The starting design is a nanobody that sits against flavin reductase using all three CDR loops and part of its framework.

Target: MPMKSVKHFTGDDILALPKAYRRTLVNSLNGYKSLCLCGTMNVEGTPNLSLFNSVIHVGANPPLMGLLIRPDVVPRHTLTNMEATGAFTLNHVHEGIYHQAHQASARYPGDVSEFEAVGLSPEYSRLRAPYVGEARVKIGLVVQERHRILANQTLFVVGRVEEVFVPGDALRPDGFLDPERAGSLAGAALDGYYQGKRLARLSYAKPDHDIREIDTDADLPDLTFL

Starting binder: EVQLVESGGGLVQPGGSLRLSCAASGVTLSDYDVGWFRQAPGKGREFVATHFIYTYGDRTNYADSVKGRFTISRDNAGNSVYLQMNSLRAEDTAVYYCLFYEVGTVLGPPPPKYWGQGTQVTVSS

This is the structural model for those sequences.
């Protein structure tokens, strides 16, 4: 069905929008966003939990992920804890916990743990940061770099992956962690939560070669035969 | 039984140096992450320095107030942790504690942690 009209906004138009409208529009321009609960703790062991929808792949070797943090919000325990321990976790949000994940973005008093407030359970492994026990995909990271974005003072924190826990049936023979099988949700704007549905996985694109759909269960050998 | 004993505190003039030691018994230090904390009178306990061992190497972290002046180190063979404190200031006056964290191996409850008894550092003329 063709679009009936196109809405056009210049940069000046966006700056002139009412504050709430501009915030909603600009936050939705990314489309679907990677959505994770970030676990940190202070050096005394007090756990904290925050919801982030600006989680970024940075590289596979070394295995790096990034997280955008807005320091203009009242200083969150997340940054203080990362400084003190050098560690944090990223936990995928699934349909069973997205209400609790959303509530974790609320501004709780400093003496209240978000885990307790929203009814999620901290779990611990090698890192000095809590995982979300109810999460299916759990990623433990060590802070590598921090970069300030001068335009709005946002911090880009780069973490190196230290350990990963994934559902066995979501990890495909070629190493693909299937977010649909893991139940991993995507966010949109500040309040949208979506289940993704895969259209296809496609063969590596090359100039002048046809792409094909690949069957992740049929196109690759079982790793047990290698 | 895990026991941690700090030593090396005392009275020092501003600009001076001290080296704190934390001797551990009942443990193998290489199985632990370590840190130093301090508590000034009437204030909460604050982190000073941590040394955590991760797969991709050691991580040292310092509170902003001590960066460039303090250095944490450990001697696994001697089962001891150190804090070298240089360019001391009056605001560094506090009781200093070492803390050992067990390294967890499987998802579970928080691993045990052990505090030392503390050693007083006083920076005054």
């Amino acid at each position: 069905m063709p679009m009936k009209s196109v809405k056009h906004f210049t940069g000046d138009d966006i700056l002139a929008l009412p504050k709430a409208y501009r915030r909603t529009l600009v936050n939705s321009l990314n489309g679907y966003k990677s959505l994770c609960l970030c676990g940190t703790m202070n050096v005394e062991g007090t756990p904290n939990l925050s919801l982030f929808n600006s989680v970024i792949h940075v590289g596979a070797n070394p295995p790096l992920m990034g997280l955008l943090i807005r320091p203009d919000v009242v200083p969150r325990h997340t940054l203080t804890n990362m400084e003190a321990t050098g560690a944090f976790t990223l936990n995928h949000v699934h349909e069973g916990i997205y209400h609790q994940a959303h509530q974790a973005s609320a501004r709780y008093p400093g003496d209240v743990s978000e885990f307790e407030a929203v009814g999620l359970s901290p779990e611990y492994s090698r890192l000095r940061a809590p995982y979300v026990g109810e999460a299916r995909v759990k990623i433990g990271l060590v802070v590598q770099e921090r970069h300030r974005i001068l335009a709005n003072q946002t911090l880009f924190v780069v973490g190196r992956v230290e350990e990963v826990f994934v559902p066995g049936d979501a990890l495909r023979p070629d190493g693909f962690l299937d977010p649909e099988r893991a139940g991993s949700l995507a966010g949109a704007a500040l309040d949208g939560y979506y289940q993704g549905k895969r259209l296809a996985r496609l063969s590596y694109a090359k100039p002048d070669h046809d792409i094909r759909e690949i069957d992740t269960d049929a196109d690759l050998p079982d790793l047990t035969f290698l | 039984e895990v026991q941690l004993v700090e030593s090396g505190g005392g009275l020092v003039q501003p600009g001076g140096s001290l080296r704190l030691s934390c001797a551990a018994s009942g443990v193998t230090l290489s199985d632990y992450d370590v840190g130093w904390f301090r508590q000034a009178p009437g204030k909460g306990r604050e982190f000073v320095a941590t040394h955590f061992i991760y797969t991709y190497g050691d991580r040292t972290n310092y509170a902003d107030s001590v960066k460039g002046r303090f250095t944490i180190s450990r001697d696994n063979a001697g089962n001891s942790v150190y804090l070298q404190m240089n360019s001391l200031r009056a605001e560094d006056t506090a009781v200093y504690y070492c803390l050992f964290y067990e390294v967890g191996t499987v998802l579970g409850p928080p691993p045990p942690k052990y505090w030392g008894q503390g050693t007083q550092v006083t920076v005054s003329s």

Numbering runs sequentially along each chain. The binder's framework rests on target V43 and A84, CDR1 pairs with R128, CDR2 reaches T85, V142 and E162, and CDR3 lies along Y124. All structures and binding outcomes here are computed, with nothing measured.

We begin with binder mutations F52Q, V103Q and P111K. F52 rests on target T85 and R128, V103 grazes R128, and P111 meets Y124. Would this variant bind less well than the starting design?

Prediction: Yes, far less well. No reliable pose emerges. Losing nonpolar contact may be responsible, but no single mutation can be blamed.

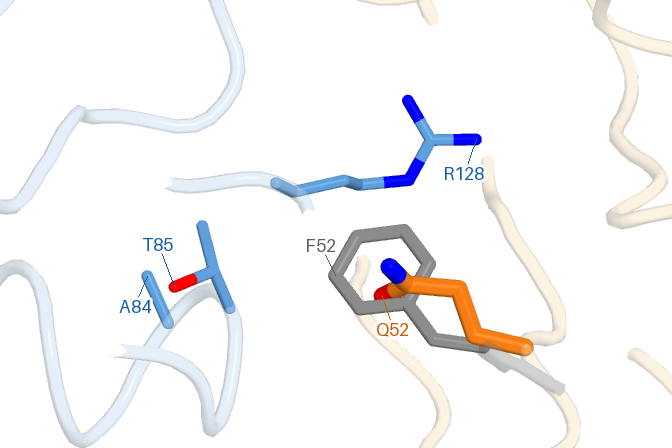
F52Q near target T85 and R128, with the old side chain gray, the new one orange and target residues blue. The close-ups each come from a single predicted structure, whose polar contacts are dashed; the text follows the consensus of the predictions, so the two can differ.

Next come V103I, G104L and K113R. V103 grazes target R128, G104 skims S125 and R126, and K113 hydrogen-bonds to the E44 backbone. Is this variant a stronger binder?

Prediction: Yes, stronger, and it becomes the current lead. L104 packs against target Y124 and S125, while I103 and R113 behave like their predecessors. The added packing may outweigh a lost backbone bond from binder Y101 to target R128, though its contribution is not isolated.

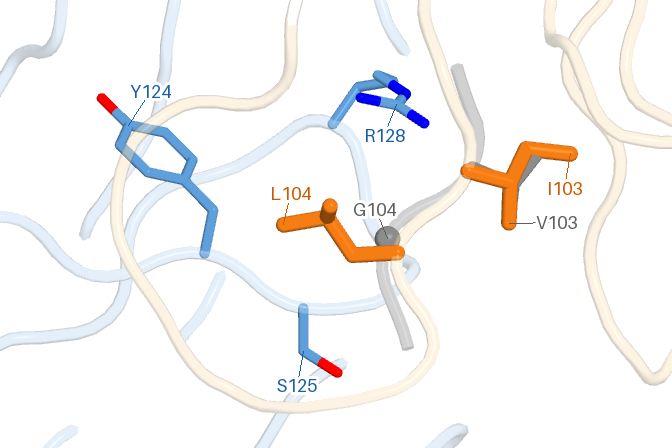
G104L and V103I near target Y124, S125 and R128.

Binder Y54 hydrogen-bonds to the target's T85 backbone and lies against L127 and V142. A quick check on Y54H: gain, loss, or wash?

Prediction: A large loss, with no dependable pose. Histidine, shorter and more polar, probably cannot supply both the bond and the packing.

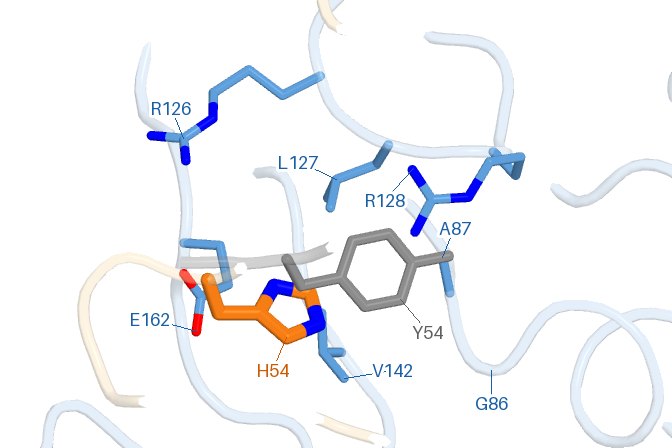
Y54H near target L127, V142 and E162.

Binder Y101 leans on target V43 and hydrogen-bonds to its backbone. Does Y101I undermine what the current lead already does well?

Prediction: No, it builds on it greatly and is kept. I101 only brushes target R128. Binder R59 gains contact with target G86, while binder R113 loses its bond to E44. These contacts do not explain so large a gain.

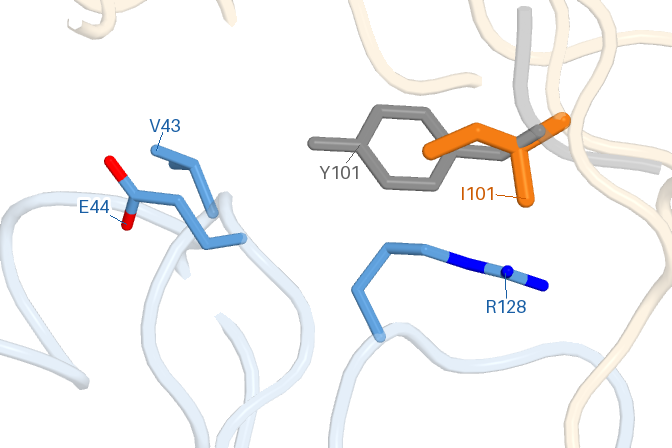
Y101I near target V43, E44 and R128.

Binder T55 hydrogen-bonds to target E162 through both backbone and side chain, while binder E102 hardly reaches R128. What is your verdict on T55Y with E102Y: a help, a hindrance, or neither?

Prediction: A hindrance. Y55 rests on target R126 and E162 but retains only the backbone bond, and Y102 remains peripheral. The missing side-chain bond is a plausible cause, although either mutation could contribute.

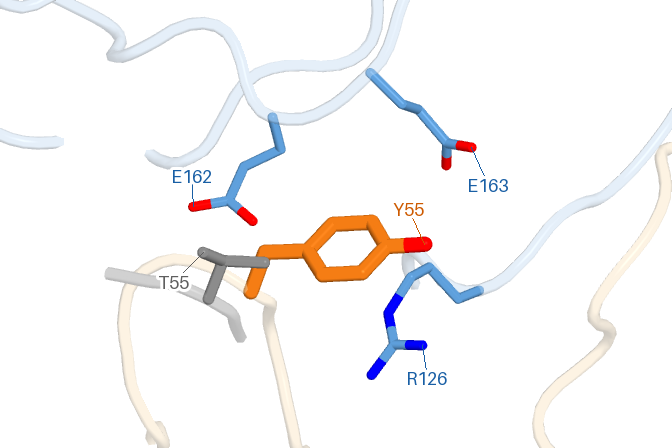
T55Y near target R126, E162 and E163.

Consider F52Y, Y54L and Y56L together. F52 now touches target V43, T85 and R128. Y54 bonds to T85 and contacts A87, L127 and V142, while Y56 lies on R160 and bonds to the V161 backbone. Is binding worse or better?

Prediction: Much worse. Y52 loses V43, L54 exchanges its partners for E162, and L56 keeps only R160. New contacts elsewhere, including a backbone bond from binder I53 to target R126, apparently cannot replace the original rings' fit.

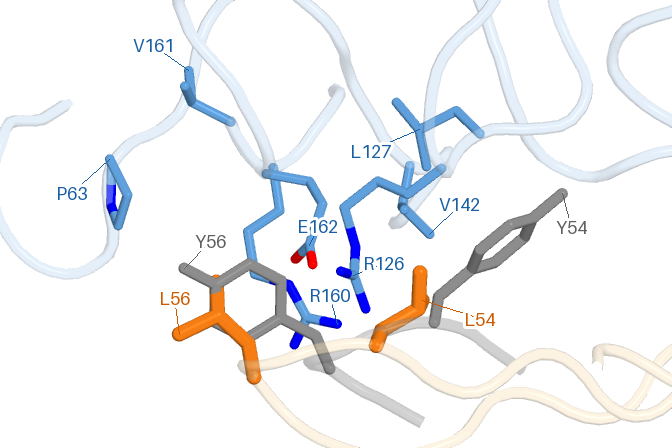
Y54L and Y56L near target L127, V142, R160 and E162.

Binder L104 sits against target Y124 and S125, which binder V106 only skims. Would a variant with L104R and V106T bind less well than the current lead?

Prediction: No, it would bind better, and both mutations carry forward. Their contacts are unchanged. Binder Y56 loses its V161 bond, and binder R59 is no longer near the like charge of target R146. Polar side chains may suit this spot, but the contacts leave the cause unclear.

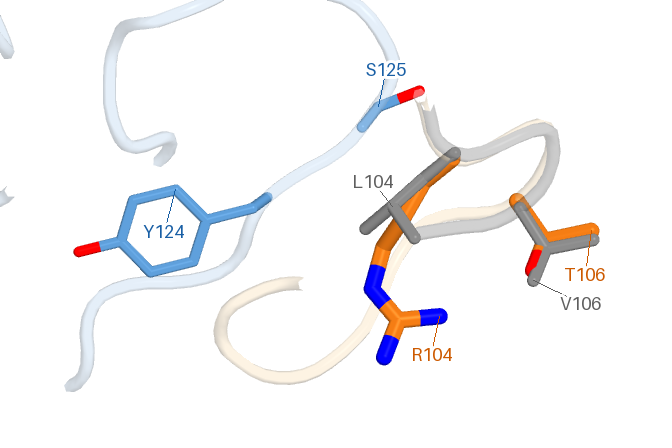
L104R and V106T near target Y124 and S125.

Now take F52E, Y54L and P111Y. F52 covers target V43, T85 and R128, Y54 spans T85, A87, L127 and V142, and P111 meets Y124. Is this variant a stronger binder?

Prediction: No, far weaker, and it has no trustworthy pose. Removing two aromatic rings and placing a charge near a valine could disrupt CDR2's fit, though the proline's loss may matter too.

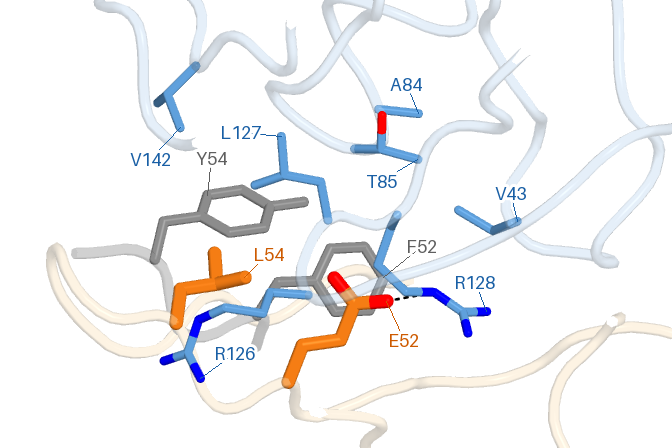
Y54L and F52E near target V43, T85, L127 and R128.

What about Y54L alone, replacing the tyrosine that bonds to target T85 and touches A87, L127 and V142: gain, loss, or wash?

Prediction: A large loss. L54 contacts V142 and E162 but makes no bond to T85, and binder T50 and F52 lose touch with target V43. Together with the histidine result, this suggests that the site favors tyrosine's combination of a broad ring and a far-reaching hydroxyl.

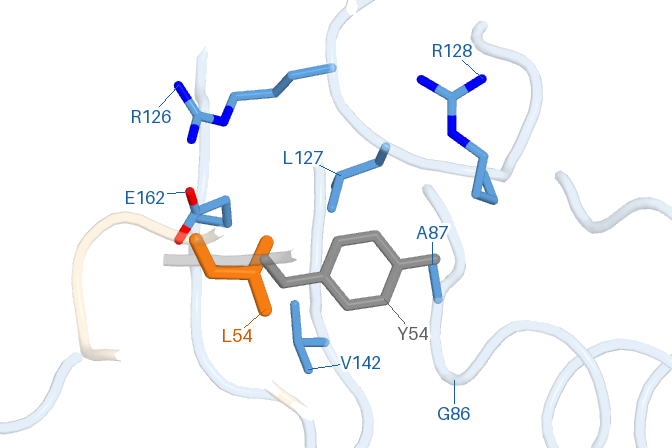
Y54L near target A87, L127, V142 and E162.

In CDR3, I103 now rests on target R126, T106 skims Y124 and S125, and G108 bonds to Y124 backbone to backbone. Do I103E, T106Y and G108V together undermine the current lead?

Prediction: Yes, severely, leaving no reliable pose to inspect. Valine may disfavor a backbone shape that glycine allows, but the three effects cannot be separated.

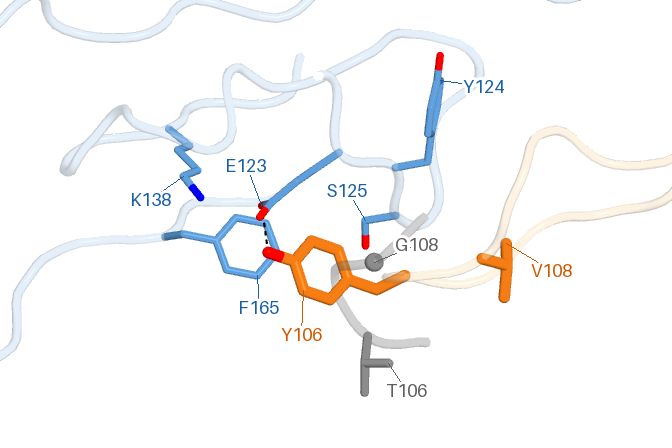
T106Y and G108V near target E123, Y124 and S125.

I103A shortens the binder side chain lying on target R126, and T106L enlarges the one grazing Y124 and S125. Would you call the pair a help, a hindrance, or neither?

Prediction: A major hindrance. A103 scarcely reaches R126 and R128, L106 adds no real contact, and binder L107 loses target Y124. The loop may be less well supported, through either mutation or both.

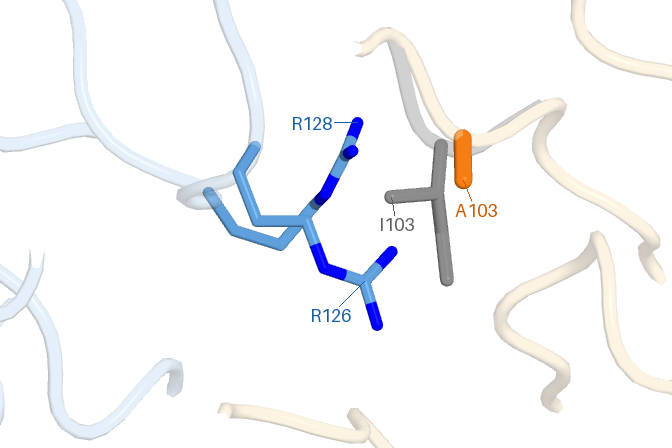
I103A near target R126 and R128.

Return to binder T55, whose backbone and hydroxyl both bond to target E162. Is binding worse or better with T55D?

Prediction: Much worse. D55 keeps the backbone bond and gains a salt bridge to target R126, but puts a negative charge beside E162. Binder I103 also loses its packing on R126. Like tyrosine earlier, aspartate gives up the side-chain bond, and repulsion probably adds to the cost.

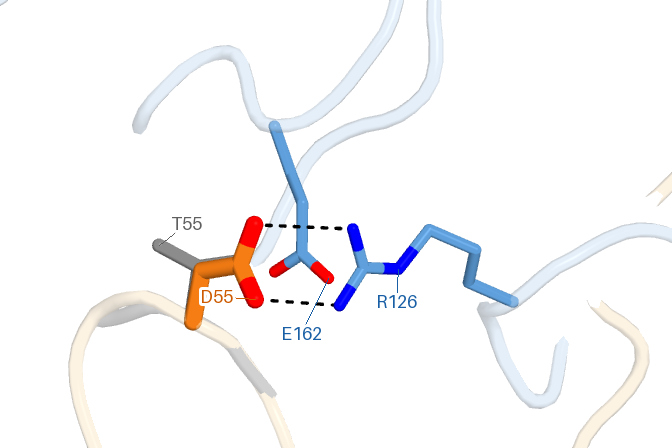
T55D near target R126 and E162.

Binder F52 covers target V43, T85 and R128, while binder R59 hydrogen-bonds to the V143 backbone. Would a variant with F52L and R59Q bind less well than the current lead?

Prediction: Yes, far less well. L52 loses V43, and Q59 touches G86 instead of bonding to V143. Both replacements may lack the necessary reach, though their shares of the loss are unknown.

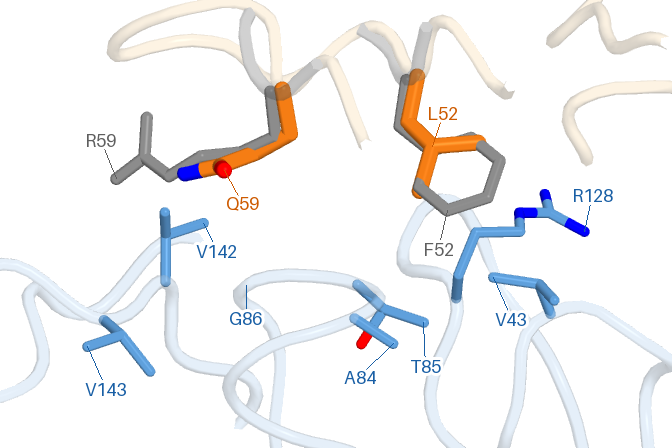
F52L and R59Q near target V43, T85, G86 and V143.

Binder L107 nestles among target E123, Y124, Y131, K138 and F165. Is the L107R variant a stronger binder?

Prediction: No, far weaker. R107 forms a salt bridge with E123 and still touches F165, but loses both tyrosines and brings a positive charge near K138. Contacts also shift around target V43 and A84. The salt bridge seems a poor trade for leucine's fit among aromatic rings.

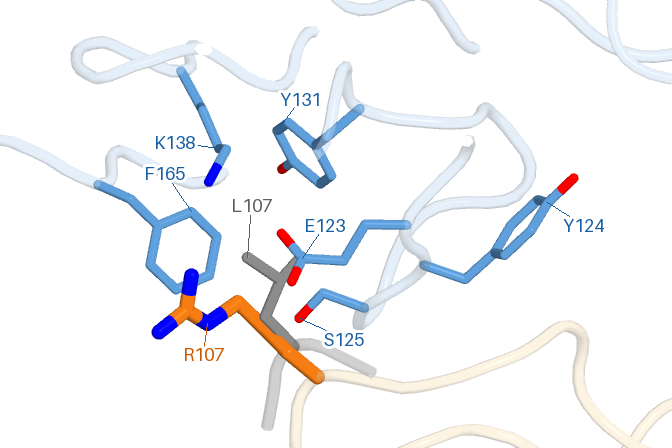
L107R near target E123, Y124, Y131, K138 and F165.

The best design overall carries Y101I, V103I, G104R (by way of leucine), V106T and K113R. It is predicted to bind far better than the start, with a confidently modelled interface.

Final binder: EVQLVESGGGLVQPGGSLRLSCAASGVTLSDYDVGWFRQAPGKGREFVATHFIYTYGDRTNYADSVKGRFTISRDNAGNSVYLQMNSLRAEDTAVYYCLFIEIRTTLGPPPPRYWGQGTQVTVSS

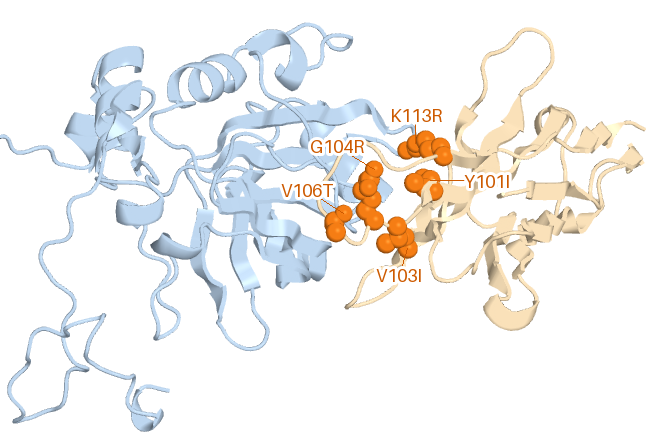
The final complex, with the target pale blue, the binder pale orange and side chains that differ from the start as orange spheres.

So what does this target want? In CDR2, the predictions favor tyrosine at 54 to reach the target's T85 backbone and a small, neutral hydrogen-bond donor at 55 for E162. They also support keeping F52 and R59, though only through combined mutations. In CDR3, they favor leucine at 107 in the aromatic patch and isoleucine over tyrosine at 101. The best model also lays binder I103 on target R126 and gathers binder R104, G108, P110 and P111 around Y124, while binder D33 pairs with R128 and the framework covers V43.

The predictions argue against shrinking position 54, placing an acid at 55, or putting a positive charge at 107, even where a new salt bridge is on offer.